User: The target is a bacterial thiamine-binding protein domain-containing protein.

Target sequence: MNVMVDLCIVPLGEGTSLSKYIAECTRILRGNGLKTTLHGFGTIIEGDWDEVFDSIKQCHLALHNELGVERITTTIKLGTRTDKAQSAEDKVNAVERLLSKP

Starting binder sequence: GESEKPESIPLKAIDNMPFLSEEGRRVLREFLRELGAKRISDVELTIKLFSSKKKDRKTRVELEARRGEKVKKKTFKEN

Here is the predicted structure of the unmutated complex.
């Protein structure tokens, strides 16, 4: 069952540079066959229902155990595309592209 | 443009969510029922997890389901 999920993983107490944590999570998600698209509020992931949630759990384990992150706040959003906030997200996506490291 | 919509997500898929306890799954089913949703994909679902590496084994979970202007939300601690 294929799903599209907006994922935001925020390591807490790790200072101001989060890029290495985001990169590790992206490597895990893509390595498990999930399509990922970075944006200003997180990452859009697309793939099988069970693989999506298993991969999110793998991200938590890697951040906690491999990268030493003490606390994580994670937001997972899924649903229809009927909400009214779509135009604001488009502006954030443009800023995200400028801030993403290749 | 219209992006390809994912497949419909049936309520039975809740049974396989590995980060929700049976209580969390029951709450989510109740939210969907109260919103008149037949499938998970009928609502905008937000799940927040607050996890800790160390001594605090209590993962705080916040579930929010929104359908139009109706919102159901509950916070609880999992394991």
């Amino acid at each position: 069952m294929n799903v599209m999920v907006d994922l935001c993983i925020v390591p807490l107490g790790e200072g101001t540079s989060l890029s290495k944590y985001i990169a590790e999570c992206t490597r895990i998600l893509r390595g498990n066959g999930l399509k990922t698209t970075l944006h200003g509020f997180g990452t859009i992931i697309e793939g099988d229902w069970d693989e999506v949630f298993d991969s999110i759990k793998q991200c938590h384990l890697a951040l906690h155990n491999e990268l030493g992150v003490e606390r994580i706040t994670t937001t997972i959003k899924l649903g229809t595309r009927t909400d009214k906030a779509q135009s604001a997200e488009d502006k954030v996506n443009a800023v995200e592209r400028l801030l993403s490291k290749p | 443009g219209e992006s390809e919509k994912p497949e419909s997500i049936p309520l039975k898929a809740i049974d396989n969510m590995p980060f929700l306890s049976e209580e969390g799954r029951r709450v989510l089913r109740e939210f969907l029922r109260e919103l008149g949703a037949k499938r998970i994909s009928d609502v905008e679902l937000t799940i927040k997890l607050f996890s800790s590496k160390k001594k605090d084994r209590k993962t705080r979970v916040e579930l929010e389901a929104r359908r139009g202007e109706k919102v159901k939300k509950k916070t609880f601690k999992e394991n």

All structures and binding effects here are computational predictions, with no experimental measurement behind them. What happens with the binder edits E to N at position 7 and S to R at position 8?

Model: Computed binding stays about level, so the starting design remains the parent. Binder N7 gains a hydrogen bond to the backbone of target M4, while R8, like the serine it replaces, only grazes target M1.

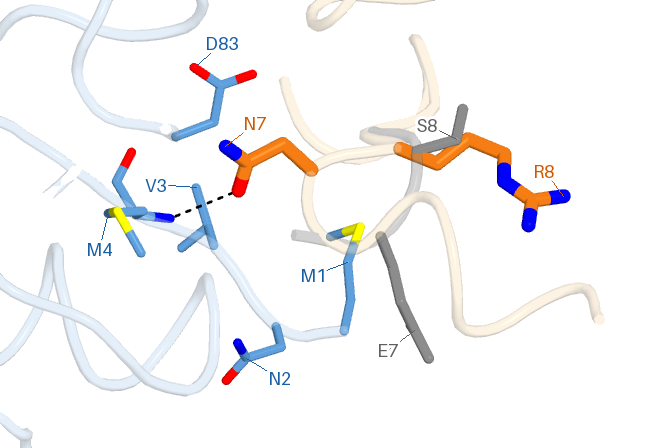
E to N at position 7 and S to R at position 8 near target M1 to M4, with old side chains gray, new ones orange and target residues blue. These views use one predicted model apiece and draw its polar contacts as dashes; the text follows the consensus of the predictions, so the two can differ.

User: What about A to D at position 13 and K to S at position 48?

Model: This mutant comes out behind in the prediction. Binder A13 rests against target M1 and W49, whereas D13 holds no lasting contact, plausibly because a charge suits that nonpolar patch poorly. The short S48 also gives up packing on target T75, so either edit may contribute.

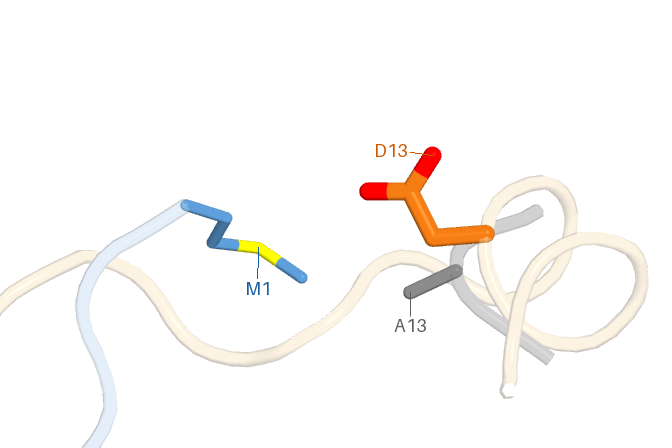
A to D at position 13 near target M1, with the old binder overlaid on the new pose.

User: And P to H at position 6, I to V at position 9, E to Q at position 44 and K to S at position 53?

Model: The prediction hardly moves. Binder H6 loses proline's contacts with target V3 and M4, V9 keeps target M1 and W49 but loses V3, and Q44 stays peripheral. Binder S53 preserves the packing on target H64 and E70 and the backbone bond to E70, suggesting that lysine is dispensable here.

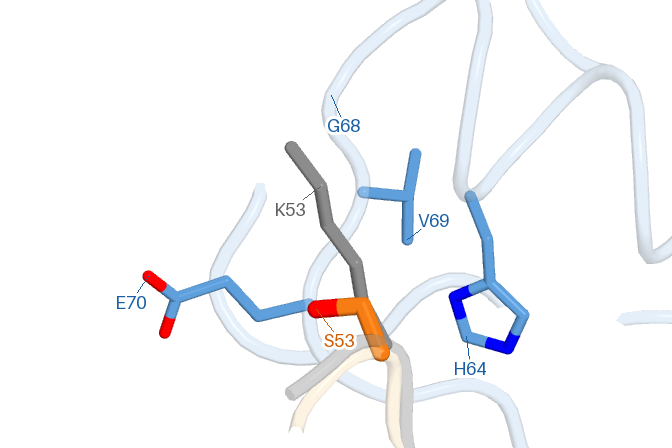
K to S at position 53 beside target H64, G68, V69 and E70.

User: How do N to P at position 16 and S to Y at position 51 fare?

Model: They are computed to be unfavorable. Binder Y51 lies against target H60 and H64 but sacrifices serine's hydrogen bond to H64. Position 16 still only brushes target D50, though proline could strain the binder's helix there.

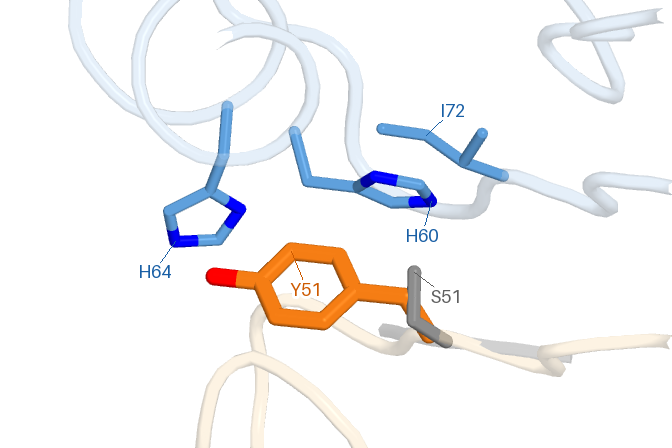
S to Y at position 51 with target H60, H64 and I72.

User: What of K to H at position 48 and S to Q at position 52?

Model: The pair is neutral in the prediction. On the binder's first strand, H48 keeps its packing on target T75 and adds a hydrogen bond to it. Position 52 remains at the fringe of target H64, E70 and R71.

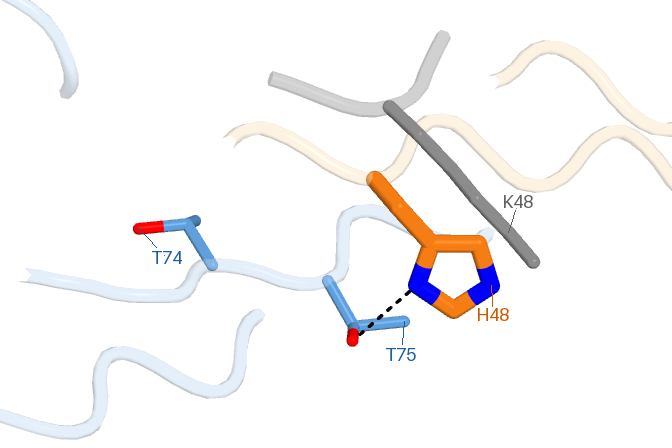
K to H at position 48 beside target T74 and T75.

User: Take E to M at position 7, I to V at position 40, E to K at position 44 and L to F at position 45.

Model: Computed binding goes down. The shorter binder V40 no longer reaches target W49, and M7 has no stable partner, though K44 now meets target G79. Binder F45 keeps leucine's contacts with target L78, but neighboring binder T46 loses target K77, so the ring may disturb the strand's fit.

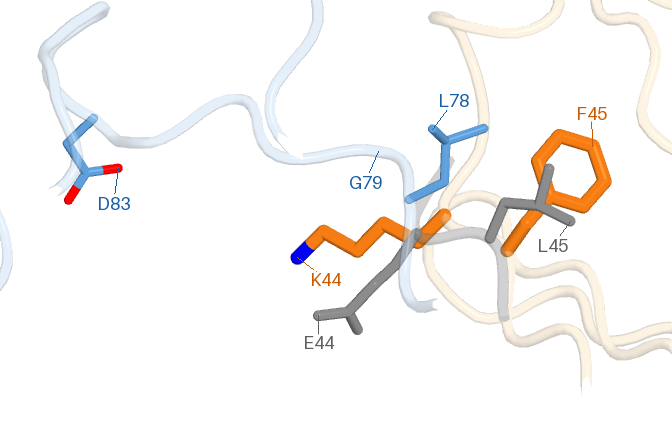
L to F at position 45 and E to K at position 44 near target L78 and G79.

User: What do A to L at position 13 and K to Y at position 48 do?

Model: Predicted binding is much the same. Binder L13 retains target M1 and W49, suggesting room for a larger nonpolar group, and Y48 still lies on target T75. A new backbone bond from binder V43 to target T80 brings no evident advantage.

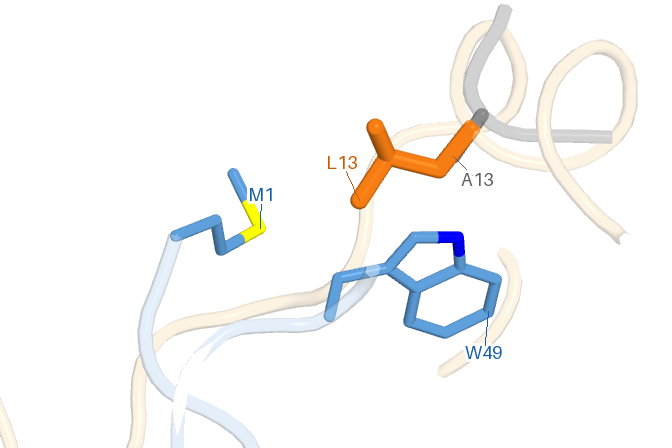
A to L at position 13 with target M1 and W49.

User: And F to T at position 19, L to V at position 49, F to M at position 50 and S to I at position 51?

Model: There is no clear computed change. Binder position 19 shifts from target F53 to I76, V49 loses target H60, and M50 keeps target T73. Binder I51 trades the hydrogen bond with target H64 for packing on H60. Backbone bonds to target T74 and I72 survive, which may explain the tolerance.

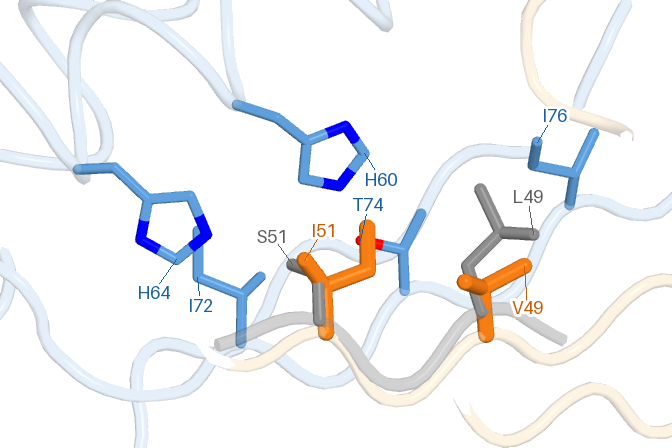
S to I at position 51 and L to V at position 49 near target H60, H64, I72 and T74.

User: How about S to H at position 41, L to W at position 45, I to S at position 47 and K to Y at position 53?

Model: The result is a large predicted loss. In the parent, L45, I47 and K53 form backbone bonds with target L78, I76 and E70. The mutant cannot be placed reliably, so its contacts offer no explanation.

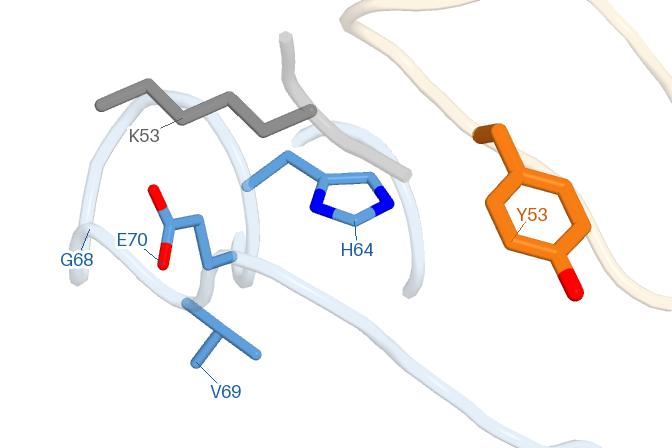
K to Y at position 53, overlaid on the parent's pose near target H64 and E70.

User: What follows from S to T at position 3 and E to T at position 7?

Model: Computed binding is essentially unchanged. Both lie in the binder's opening loop, where position 3 has no settled contact before or after, and T7 merely skims target N2.

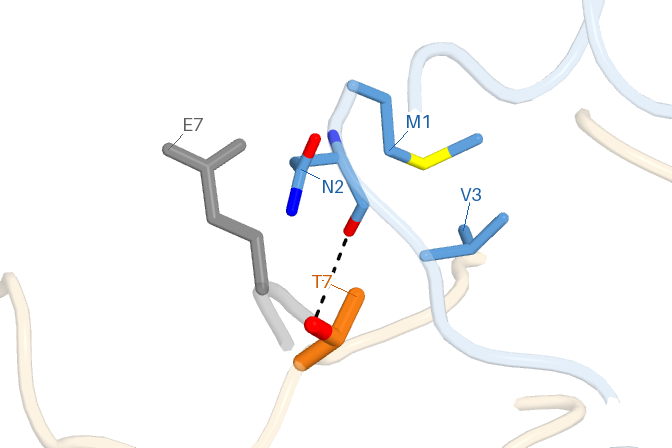
E to T at position 7 near target M1, N2 and V3.

User: And A to L at position 13 with E to W at position 44?

Model: This mutant roughly ties with the parent in the prediction. Binder L13 again keeps alanine's contacts. Binder W44 settles on target L78 and G79, which glutamate hardly reaches, without an apparent payoff.

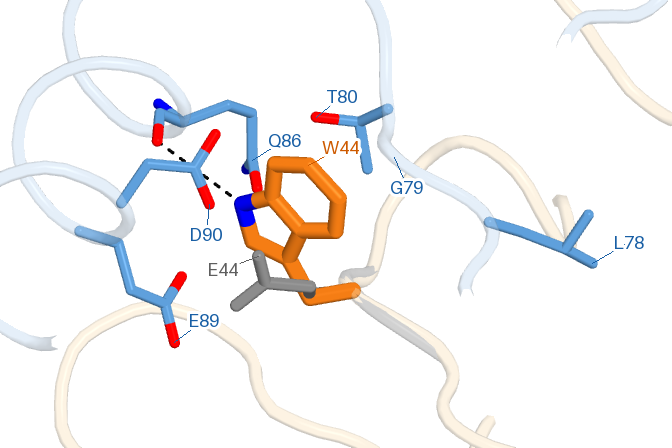
E to W at position 44 near target L78, G79 and T80, with the old binder overlaid on the new pose.

User: What about T to V at position 46 and K to V at position 58?

Model: Computed binding goes up, and this mutant becomes the parent. Binder V46 leans on target K77 as threonine does, V58 comes within grazing distance of target H60, and binder L49 and K53 add packing on target T74, G68 and V69. Valine suits strands and may steady the binder's sheet, but neither edit can be credited alone.

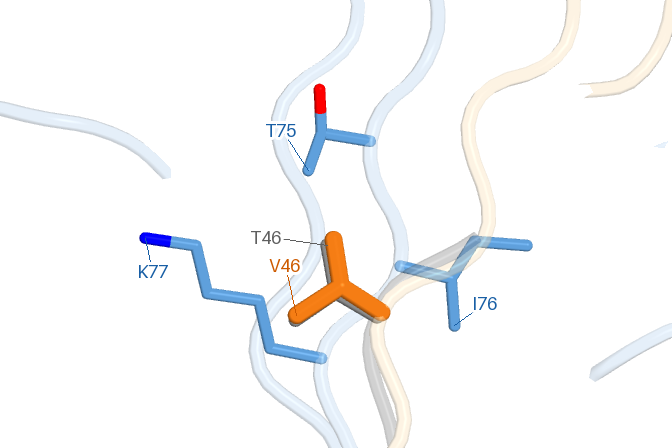
T to V at position 46 beside target T75, I76 and K77.

User: Take N to R at position 16, L to R at position 45, V to I at position 46 and K to L at position 53.

Model: It comes out far behind in the prediction, with no dependable pose. The parent's N16 hydrogen bonds to target D50, and its L45 sits against target L78. Putting a charge beside that leucine is a plausible cost, though no modelled contact confirms it.

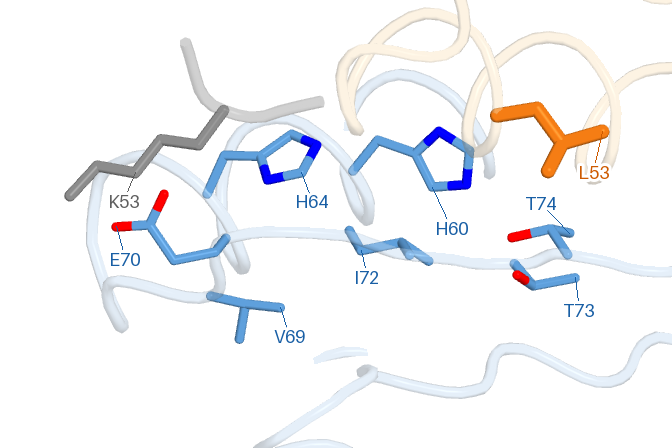
K to L at position 53, overlaid on the parent's pose near target H64, V69 and E70.

User: How do I to Q at position 9 and N to L at position 16 fare?

Model: They bring a predicted loss. The polar binder Q9 abandons isoleucine's hydrophobic contacts with target M1, V3 and W49. Binder L16 reaches target W49 but cannot keep asparagine's hydrogen bond to target D50. Either change could matter.

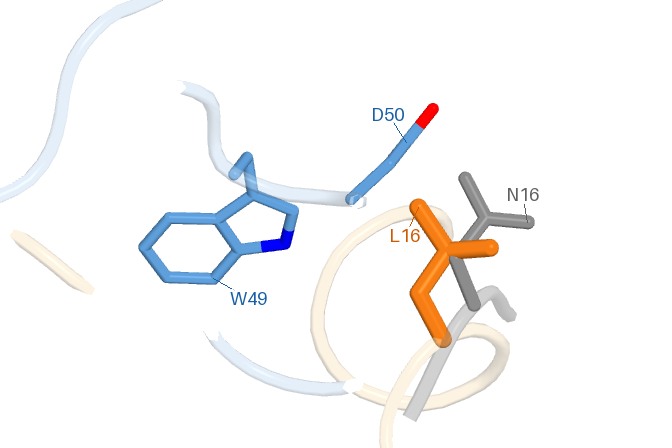
N to L at position 16 with target W49 and D50.

User: What of D to N at position 56 and K to R at position 70?

Model: Predicted binding holds about steady. Binder N56 gains a hydrogen bond to target N65, while R70 stays off the interface. Losses elsewhere, including binder I40 against target W49, may offset the new bond.

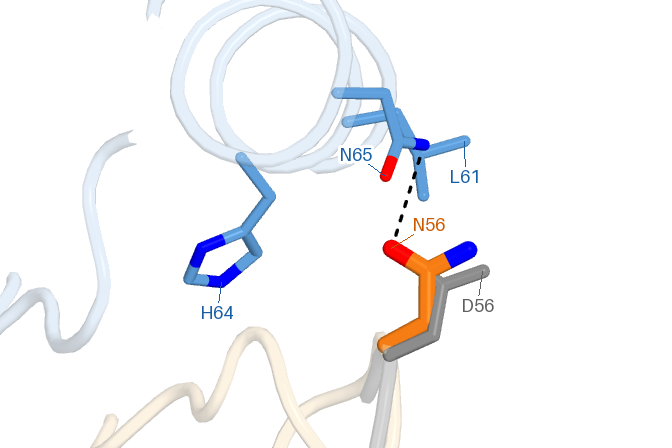
D to N at position 56 near target L61, H64 and N65.

User: And S to D at position 52 with D to N at position 56?

Model: The computed effect is negligible, so neither edit is kept. Binder N56 again bonds to target N65, and D52, like serine, only brushes target H64 and E70.

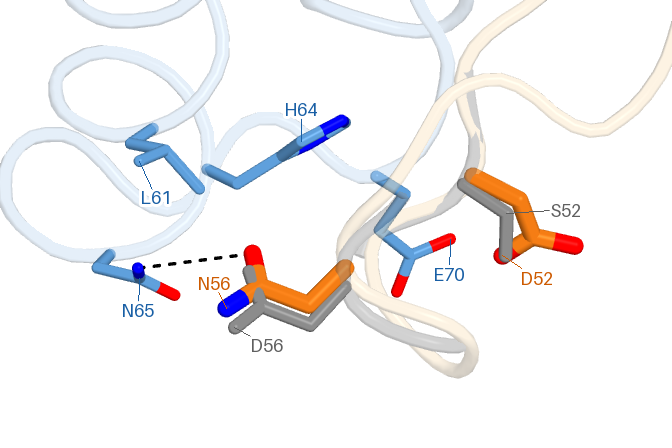
D to N at position 56 and S to D at position 52 near target H64, N65 and E70.

User: What happens with E to N at position 7, P to T at position 18, S to D at position 52 and E to K at position 64?

Model: The combination is computed to be favorable and becomes the parent. Binder T18 gives up proline's packing on target F53, N7 loosens from target M1 and N2, D52 stays marginal, and K64 has no regular partner. Meanwhile target H60 loses binder L49 but gains packing from binder F19 and a hydrogen bond from S51. That rearrangement may help, since the edited residues' own contacts do not explain the result.

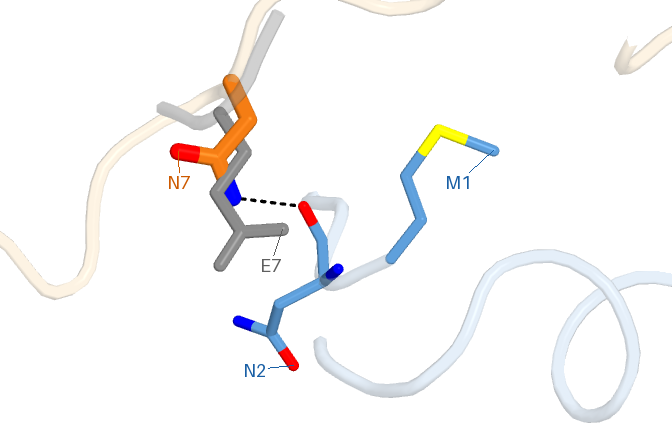
E to N at position 7 beside target M1 and N2.

User: How about V to I at position 43, L to V at position 45, K to R at position 53 and K to R at position 54?

Model: Computed binding goes down sharply. Binder V45 still meets target L78, I43 and R53 add hydrogen bonds to target T80 and H64 respectively, and R54 skims target E70. However, binder F19 slips from target I56 and H60 to F53, and binder N16 loses packing on target D50. These shifts may contribute, but the size of the drop is unexplained.

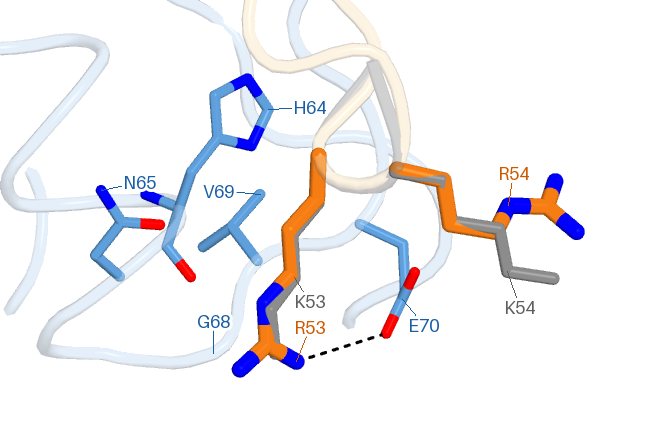
K to R at positions 53 and 54 near target H64, N65 and E70.

User: And P to T at position 6, I to M at position 40, L to F at position 45 and D to R at position 52?

Model: This is computed to be strongly unfavorable. Binder R52 presses against target R71, where like charges probably repel, and M40 loses target W49. Binder F45 keeps target L78 and T6 stays unengaged, while binder F19 loses target I56 and K57. The individual costs cannot be separated.

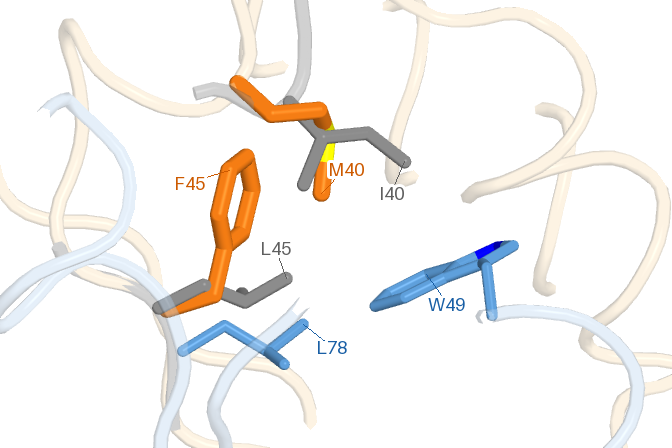
L to F at position 45 and I to M at position 40 with target W49 and L78.

User: Which design is best overall?

Model: The current parent, which comes out far ahead of the start in the prediction. It carries T to V at position 46 and K to V at position 58, followed by E to N at position 7, P to T at position 18, S to D at position 52 and E to K at position 64.

Final binder sequence: GESEKPNSIPLKAIDNMTFLSEEGRRVLREFLRELGAKRISDVELVIKLFSDKKKDRVTRVELKARRGEKVKKKTFKEN

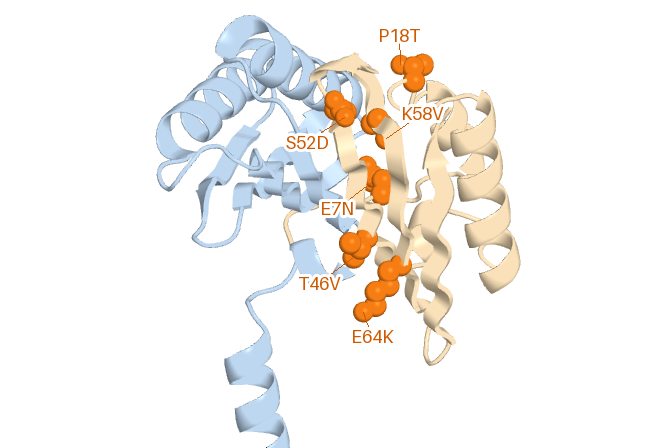
The whole final complex, with the target pale blue, the binder pale orange and side chains that differ from the start as orange spheres.

User: What does this target want from a binder?

Model: The predictions favor a strand paired along the target's own, with binder positions 45, 47, 49, 51 and 53 making backbone bonds to target L78, I76, T74, I72 and E70. Along it, the best design sets L45 against target L78, V46 against target K77, and a small polar S51 bonding to target H60 and H64. Leucine looks safest at position 45: every mutant replacing it falls behind, although each carries other edits too.

They also favor nonpolar cover for target W49 and its surroundings from binder positions 9, 13, 17 and 40. Valine at 9 and leucine at 13 appear tolerated. Nearby, the best design has N16 hydrogen bonding to target D50 and F19 resting on target I56, K57 and H60.

The combined edits argue against aspartate at binder position 13, glutamine at 9, proline at 16, tyrosine at 51 and a positive charge at 52, beside target R71. Extra hydrogen bonds to target M4, N65 or T75 bring no clear predicted gain, so preserving the paired strand and the hydrophobic patch comes first.